# Designing an antibody against a Collinsella adhesin head protein

The binder covers a surface of strands and loops where a stretch of mostly hydrophobic side chains lies beside lysine and arginine residues. This surface belongs to an auto-transporter adhesin head GIN domain-containing protein from Collinsella, and the sequence shown may be one domain of it.

Target: MLEGTYAVSAQTPVGSKRGEVTFSHGANGALRAVLNVRGLNIALSSARAEGDFFELSGTISHVLMGKVPFTCTGSVEGDRLIATARSGSVSISLSGMRKELSGRTA

Starting antibody Fv: VH: EVQLVQSGAEVKKPGSSVKVSCKASGYIFTDYDIHWVRQAPGQGLEWIGEIDPEYGETKYNQKFKDRATLTVDKSTSTAYMELSSLRSEDTAVYYCARGVELFGLLLLDVWGQGTLVTVSS VL: DIQMTQSPSSVSASVGDRVTITCKASQSINNYLAWYQQKPGKSPKLLIWKAGGRRSGVPSRFSDSGSGTDFTLTISSLQPEDFATYFCQQYYGLQMTFGGGTKVEIK

The predicted pose of the binder on its target:
Amino acid sequence: MLEGTYAVSAQTPVGSKRGEVTFSHGANGALRAVLNVRGLNIALSSARAEGDFFELSGTISHVLMGKVPFTCTGSVEGDRLIATARSGSVSISLSGMRKELSGRTA
Amino acid sequence: EVQLVQSGAEVKKPGSSVKVSCKASGYIFTDYDIHWVRQAPGQGLEWIGEIDPEYGETKYNQKFKDRATLTVDKSTSTAYMELSSLRSEDTAVYYCARGVELFGLLLLDVWGQGTLVTVSS
Amino acid sequence: DIQMTQSPSSVSASVGDRVTITCKASQSINNYLAWYQQKPGKSPKLLIWKAGGRRSGVPSRFSDSGSGTDFTLTISSLQPEDFATYFCQQYYGLQMTFGGGTKVEIK
Repeated sequence: MLEGTYAVSAQTPVGSKRGEVTFSHGANGALRAVLNVRGLNIALSSARAEGDFFELSGTISHVLMGKVPFTCTGSVEGDRLIATARSGSVSISLSGMRKELSGRTA
Repeated sequence: EVQLVQSGAEVKKPGSSVKVSCKASGYIFTDYDIHWVRQAPGQGLEWIGEIDPEYGETKYNQKFKDRATLTVDKSTSTAYMELSSLRSEDTAVYYCARGVELFGLLLLDVWGQGTLVTVSS
Repeated sequence: DIQMTQSPSSVSASVGDRVTITCKASQSINNYLAWYQQKPGKSPKLLIWKAGGRRSGVPSRFSDSGSGTDFTLTISSLQPEDFATYFCQQYYGLQMTFGGGTKVEIK
């Protein structure tokens, strides 16, 4: 099941960077995604899913780099998210876990 | 306008501690790491460490990890660097700087004005 | 820890001269290198980084080259405002490190 919010990290030579991905579906059943990464303004132009696989594309507005096009492809298995983000010739591996909702009692 | 404004110069005795403040304005404080770098008179730049103001996570240059403490106060958008057990060779200008990252970049795009710390008997 | 060795430590030059500053890493840092300019009494200022980046407002006379371990900053025609100290910075390893600096002075 793809839907949910995932705490995601990118592994870089200088350490990990954190973010969030939230998958949902719109009224027409189309995949919706929201990416939250601190310091980045991300505008998605495409979000597609096939089963537990997804493909996102869009543009990052970055304080030094300006508008940077990117794609992100990946999958979810259980609570684990694995993906690759690409921009030009640069590729970053990502992994994440589905976030638990706030504590609830019956 | 993005700015980092540091506390004023300090004169300290050997063995004491100093705490330098760095107040951020013009951007969302928790969106970027704060780095601390020092420069002894007539010398190069030496990285002390960094702090993630969202989660409070720190990384230190191993040279300083036993004496440096980096903290933040989110409510005032202020970062702090404390250096203990001061010695004369700690005399330097101490800078805070904003870390900017994307796809493996790590650059210091905005710097504070610097805080001179003088350690003398 | 990745050591950055800058040379020369200083250079005397005249306005209009071509100035070349080198920076050598103790191990490969691929192309994860940036250059900073520091004028006397001022904080360092980011100039150029190897990922094809240039800080807004940095003149085209500044260029960088190299990869792996050997890197160069070139000022093609030195201007009066370019007399400063220049530092390289690696952002490949876990601990950021800087070169020792190169002071560009009036001849």

Binder residues are marked heavy or light and numbered sequentially along each chain. All structures and binding outcomes here come from computation, and none has been measured.

## Heavy E54Y

What happens when tyrosine replaces glutamate at heavy position 54, in CDR-H2?

Predicted affinity rises. The glutamate has no steady contact with the target, whereas the tyrosine lies against target R38. An aromatic ring suits arginine's flat, charged end, which may outweigh the loss of salt bridges from heavy D33 to target R38 and heavy E101 to target K17. This candidate becomes the current lead.

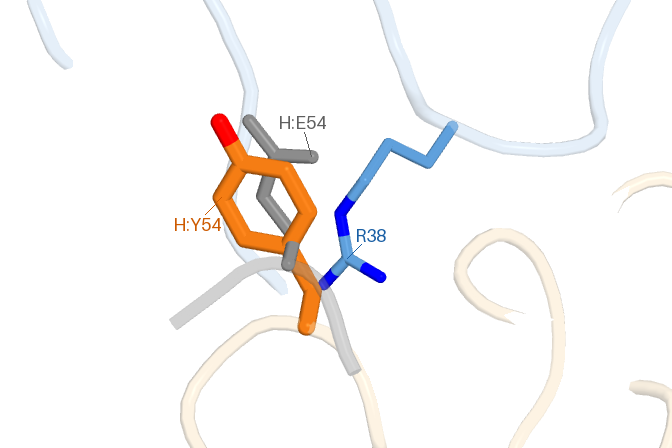
Heavy E54Y beside target R38, with the old side chain in gray, the new one in orange and the target in blue. Dashes in these pictures mark polar contacts in a single prediction; some don't hold up in repeat predictions, and the text doesn't count them.

## Heavy F103V

How does valine fare in place of heavy F103, in CDR-H3?

It is disfavored by the calculation, so the current lead stands. Phenylalanine spans a largely hydrophobic patch of target I60, F70, A85, S87, V90 and I92. Valine reaches only V90 and I92, and neighboring heavy L102 loses target I60 and V68. The smaller side chain seems too short for the site.

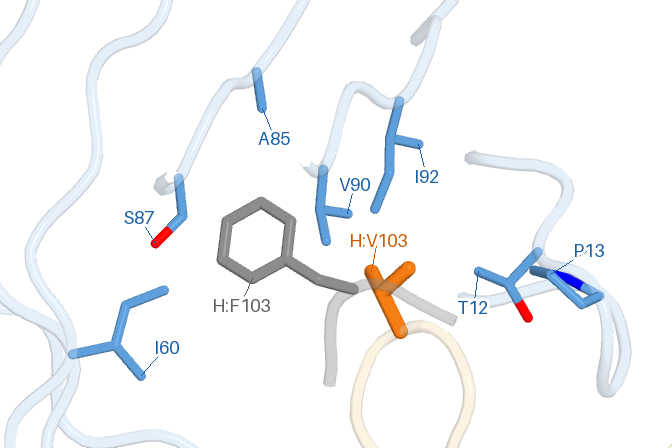
Heavy F103V with target I60, A85, S87, V90 and I92.

## Heavy F103P

What does proline do at the same position?

Predicted affinity falls steeply, and the edit is dropped. Of the phenylalanine's partners, only target I92 remains, and heavy L102 again loses target I60 and V68. Proline is short and also restricts the backbone, which may add to the cost.

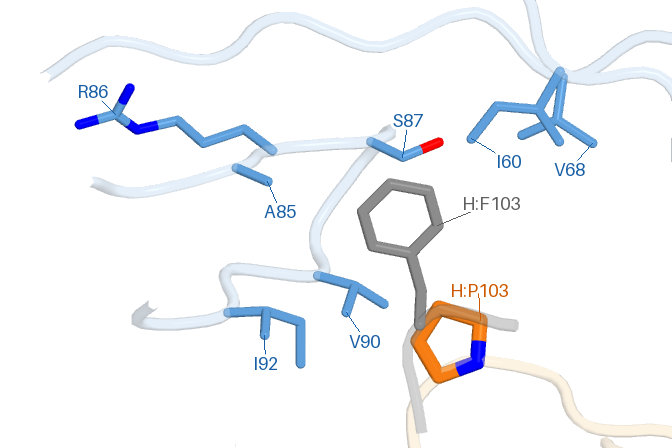
Heavy F103P with target I60, V68, A85, V90 and I92.

## Heavy Y32F and light G52L

What follows from removing a hydroxyl in CDR-H1 while adding a leucine in CDR-L2?

The pair comes out ahead in the prediction, and both edits join the current lead. Heavy F32 settles against target G39 and V63, which the tyrosine only grazes, although heavy V100 loses V63. Light L52 reaches target M65 and V90, where glycine has no steady contact. Both edits bring nonpolar surfaces together, but their contributions cannot be separated.

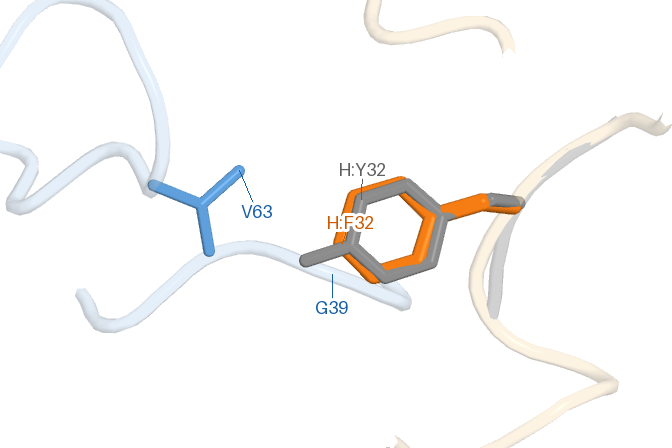
Heavy Y32F with target G39 and V63.

## Heavy F103I

How does isoleucine compare with heavy F103?

Predicted affinity decreases, so phenylalanine stays. Isoleucine keeps target V90 and I92 but gives up I60, A85, R86 and S87. As with valine, hydrophobic character apparently cannot make up for limited reach.

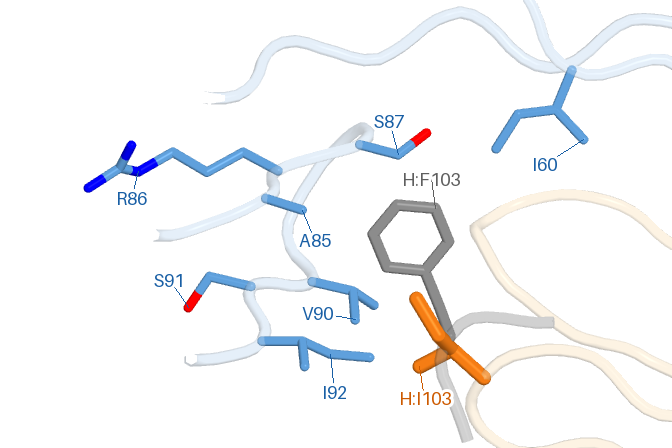
Heavy F103I with target I60, A85, R86, S87, V90 and I92.

## Heavy Y54E

What if heavy position 54 returns to glutamate?

The reversal is computed to be unfavorable, and tyrosine is retained. Close packing against target R38 dwindles to a glancing contact. Glutamate's charge complements arginine, yet it forms no salt bridge here, so the ring appears to be the more useful partner.

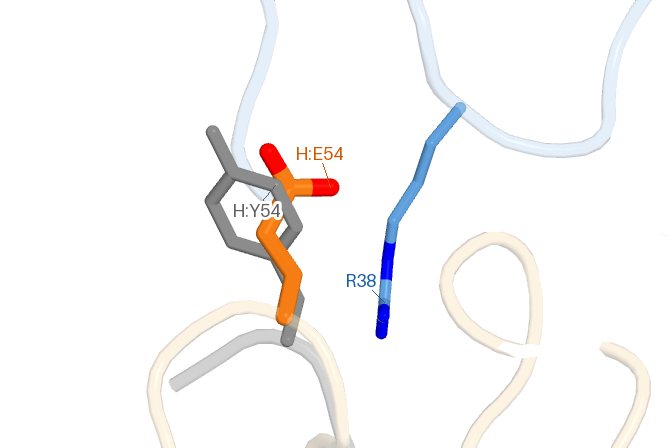
Heavy Y54E beside target R38.

## Heavy L107F

What is the effect of an aromatic ring at heavy position 107, in CDR-H3?

This candidate comes out behind the current lead in the prediction. Leucine rests on target L64, whereas phenylalanine leaves it and only brushes target H62 and M65. Heavy V100 also loses L64, though heavy D109 gains a hydrogen bond to target H62. The bulkier ring probably shifts how the loop sits.

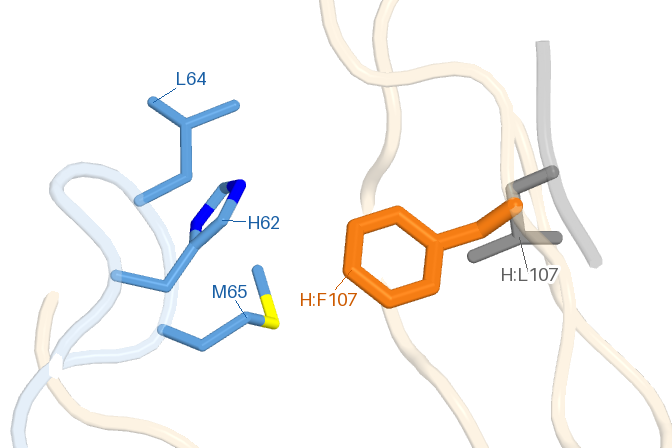
Heavy L107F with target H62, L64 and M65.

## Heavy F103Q

How does the design respond to glutamine at heavy position 103?

The calculation strongly disfavors it, leaving the current lead unchanged. Glutamine retains only target V90 from the ring's patch, and heavy L102 loses target L40. A polar amide is likely a poor match for this mostly nonpolar surface.

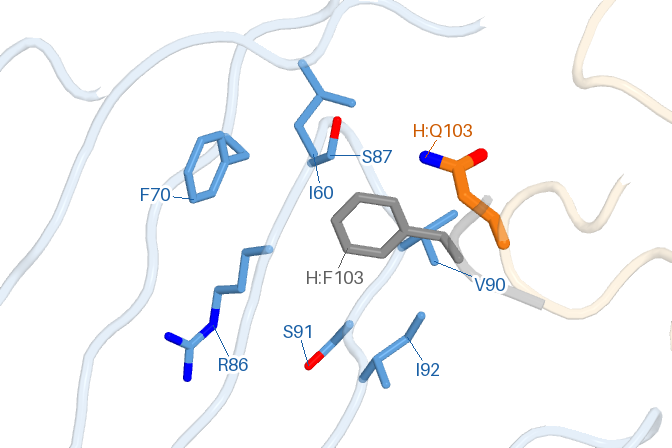
Heavy F103Q with target I60, F70, S87, V90 and I92.

## Heavy Y55V and heavy L107G

What comes of smaller side chains in both CDR-H2 and CDR-H3?

Predicted affinity falls, and neither edit is kept. Heavy Y55 lies against target R18 and heavy L107 against target L64, while neither replacement touches the target steadily. Either loss could be responsible. A new backbone hydrogen bond between light S56 and target L64 apparently does not compensate.

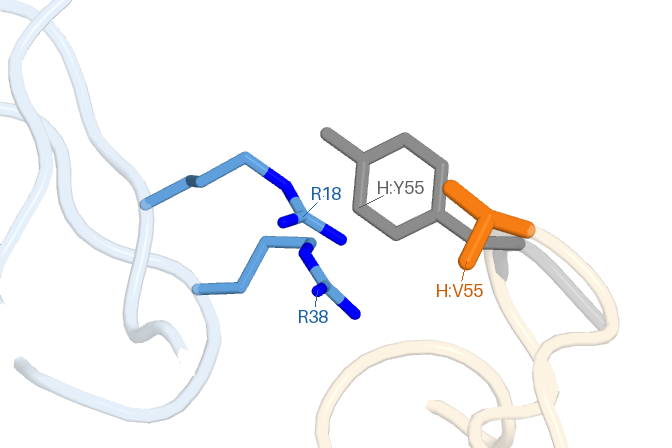
Heavy Y55V with target R18 and R38.

## Heavy L102N

What happens when asparagine replaces heavy L102, in CDR-H3?

Predicted affinity decreases sharply, so leucine remains. It nestles among target L40, I60, H62, M65 and V68, a setting where a similarly sized but polar group would plausibly be costly to bury. The asparagine candidate cannot be placed reliably on the target, so its contacts are unknown.

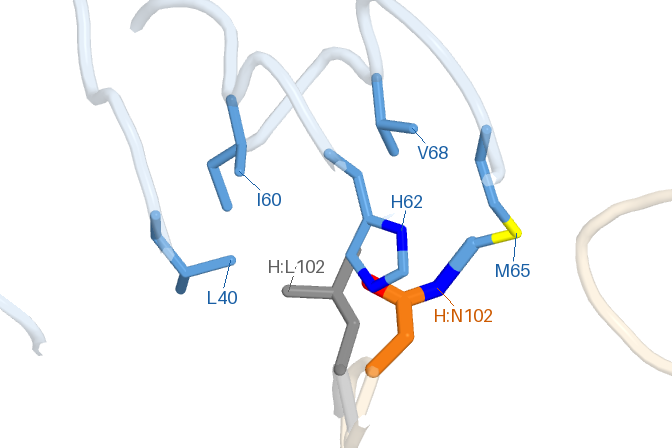
Heavy L102N with target L40, I60, H62, M65 and V68.

## Heavy L105I and heavy L107K

How do isoleucine and lysine fare in place of these CDR-H3 leucines?

Together they come out far behind in the prediction and are set aside. Heavy position 105 trades packing against target M65 for a faint touch on V90. Heavy K107 still meets target L64, but light L46 no longer does. Both the altered branching and a charge beside a hydrophobic loop could contribute.

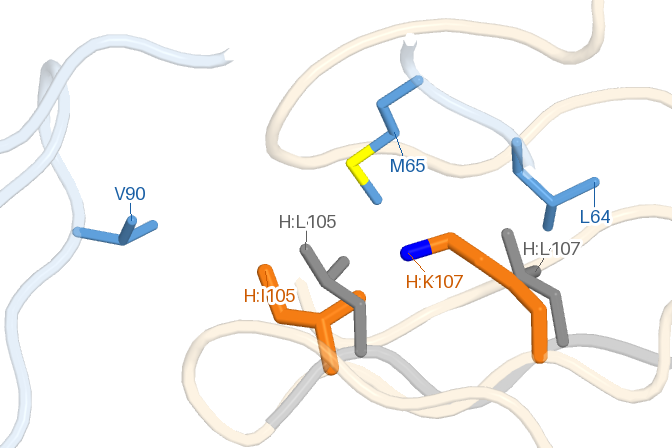
Heavy L105I and L107K with target L64, M65 and V90.

## Light L94Y

What does tyrosine do at light position 94, in CDR-L3?

Predicted affinity is essentially unchanged, and the current lead keeps leucine. That leucine sits against target V14, while tyrosine only skims target P13. The tolerance suggests that this particular contact contributes little.

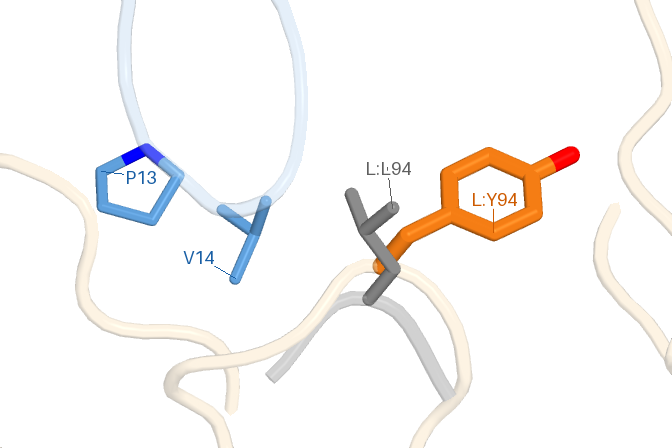
Light L94Y with target P13 and V14.

## Heavy F103P and light Y91W

What results from combining proline in CDR-H3 with tryptophan in CDR-L3?

The combination is computed to be highly unfavorable and is not carried forward. Light W91 presses against target V14 and hydrogen-bonds to its backbone, where tyrosine makes only slight contact. Heavy P103, however, loses target I60, A85, R86 and S87. Proline's earlier result makes it the likely cause, while tryptophan's own effect remains unknown.

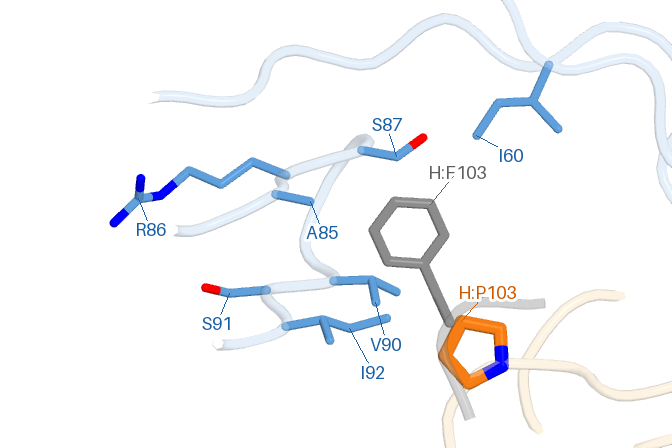
Heavy F103P with target I60, A85, R86, S87, V90 and I92.

## Heavy F103L

Where does leucine at heavy position 103 leave the design?

It lands far behind the current lead in the prediction. Leucine holds only target I92 from the patch that phenylalanine covers. Its isomer isoleucine also keeps V90 and costs less, suggesting that shape matters alongside size and hydrophobicity.

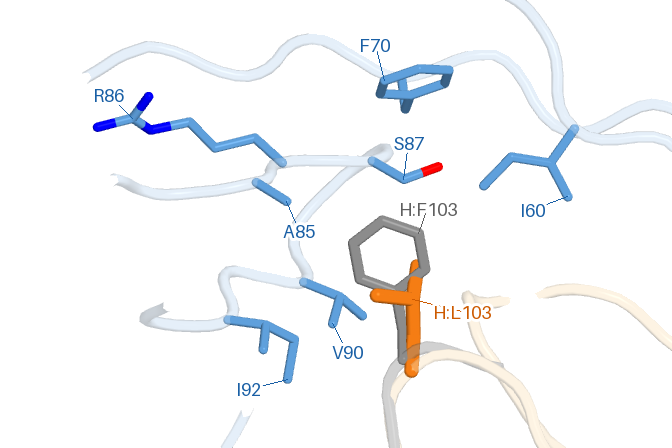
Heavy F103L with target I60, F70, A85, V90 and I92.

## Light G93N

What changes when asparagine replaces glycine at light position 93, in CDR-L3?

Predicted affinity increases, and the edit enters the current lead. Both residues merely graze target P13 and V14, so local contacts do not explain the gain. Elsewhere, heavy V100 regains target V63 and light R54 hydrogen-bonds to the backbone of target M65, while heavy K59 and L105 lose target V14 and M65, respectively. The effect may be indirect.

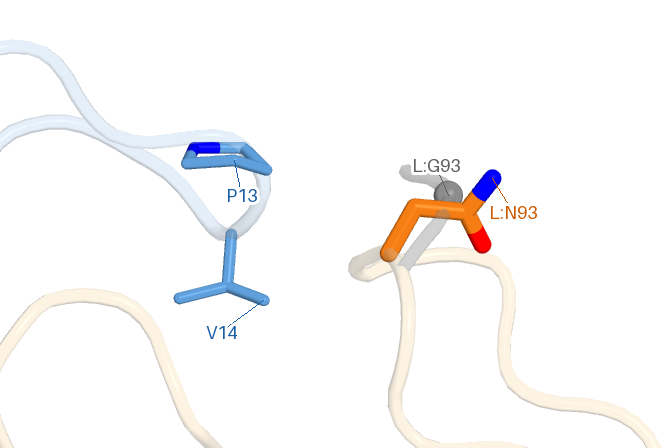
Light G93N with target P13 and V14.

## Heavy F103M

How does methionine compare with heavy F103?

The two come out about level in the prediction, and phenylalanine stays. Methionine loses target F70 and S87 but keeps A85, R86, V90 and I92. No other replacement reaches A85 and R86, so its long, flexible, nonpolar chain may supply much of the ring's reach.

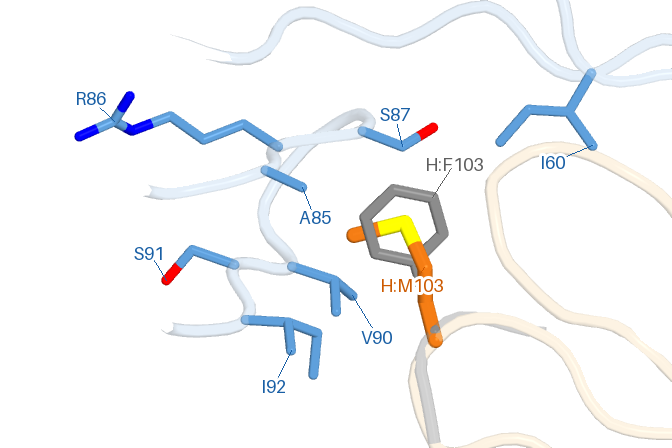
Heavy F103M with target A85, R86, S87, V90 and I92.

## The resulting design

The best design carries heavy Y32F and E54Y with light G52L and G93N. Its predicted affinity is far above that of the start, and its interface is modelled with confidence.

Final sequence: VH: EVQLVQSGAEVKKPGSSVKVSCKASGYIFTDFDIHWVRQAPGQGLEWIGEIDPYYGETKYNQKFKDRATLTVDKSTSTAYMELSSLRSEDTAVYYCARGVELFGLLLLDVWGQGTLVTVSS VL: DIQMTQSPSSVSASVGDRVTITCKASQSINNYLAWYQQKPGKSPKLLIWKALGRRSGVPSRFSDSGSGTDFTLTISSLQPEDFATYFCQQYYNLQMTFGGGTKVEIK

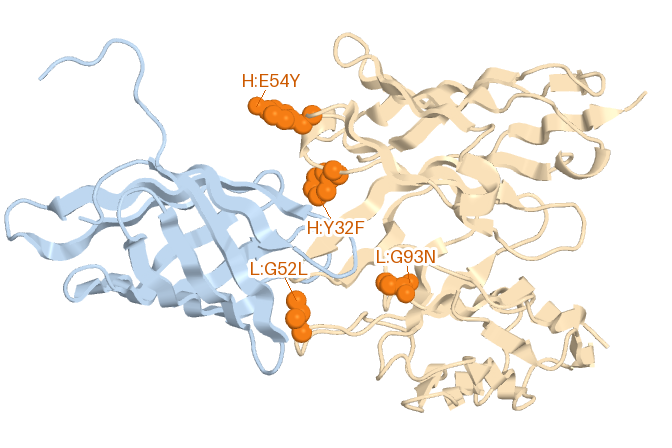
The final complex, with the target in pale blue, the binder in pale orange and side chains that differ from the start as orange spheres.

## What this target wants from a binder

The predictions favor a hydrophobic CDR-H3. Heavy position 103 does best with phenylalanine or methionine, which extend beyond target V90 and I92 to A85 and R86. Leucine is favored at heavy 102, among target L40, I60, M65 and V68, and at heavy 107, against target L64.

Around this core, the predictions prefer tyrosine to glutamate at heavy 54, against target R38, while heavy D33, D52 and E57 pair with target K17, R38 and R18, respectively. Nonpolar heavy F32 and light L52 are favored as a pair, and light N93 is favored for unclear reasons.

The calculations argue against valine, isoleucine, leucine, proline or glutamine at heavy 103, asparagine at heavy 102 and phenylalanine at heavy 107. They also disfavor shrinking heavy 55 and 107 together, or combining isoleucine at heavy 105 with lysine at heavy 107.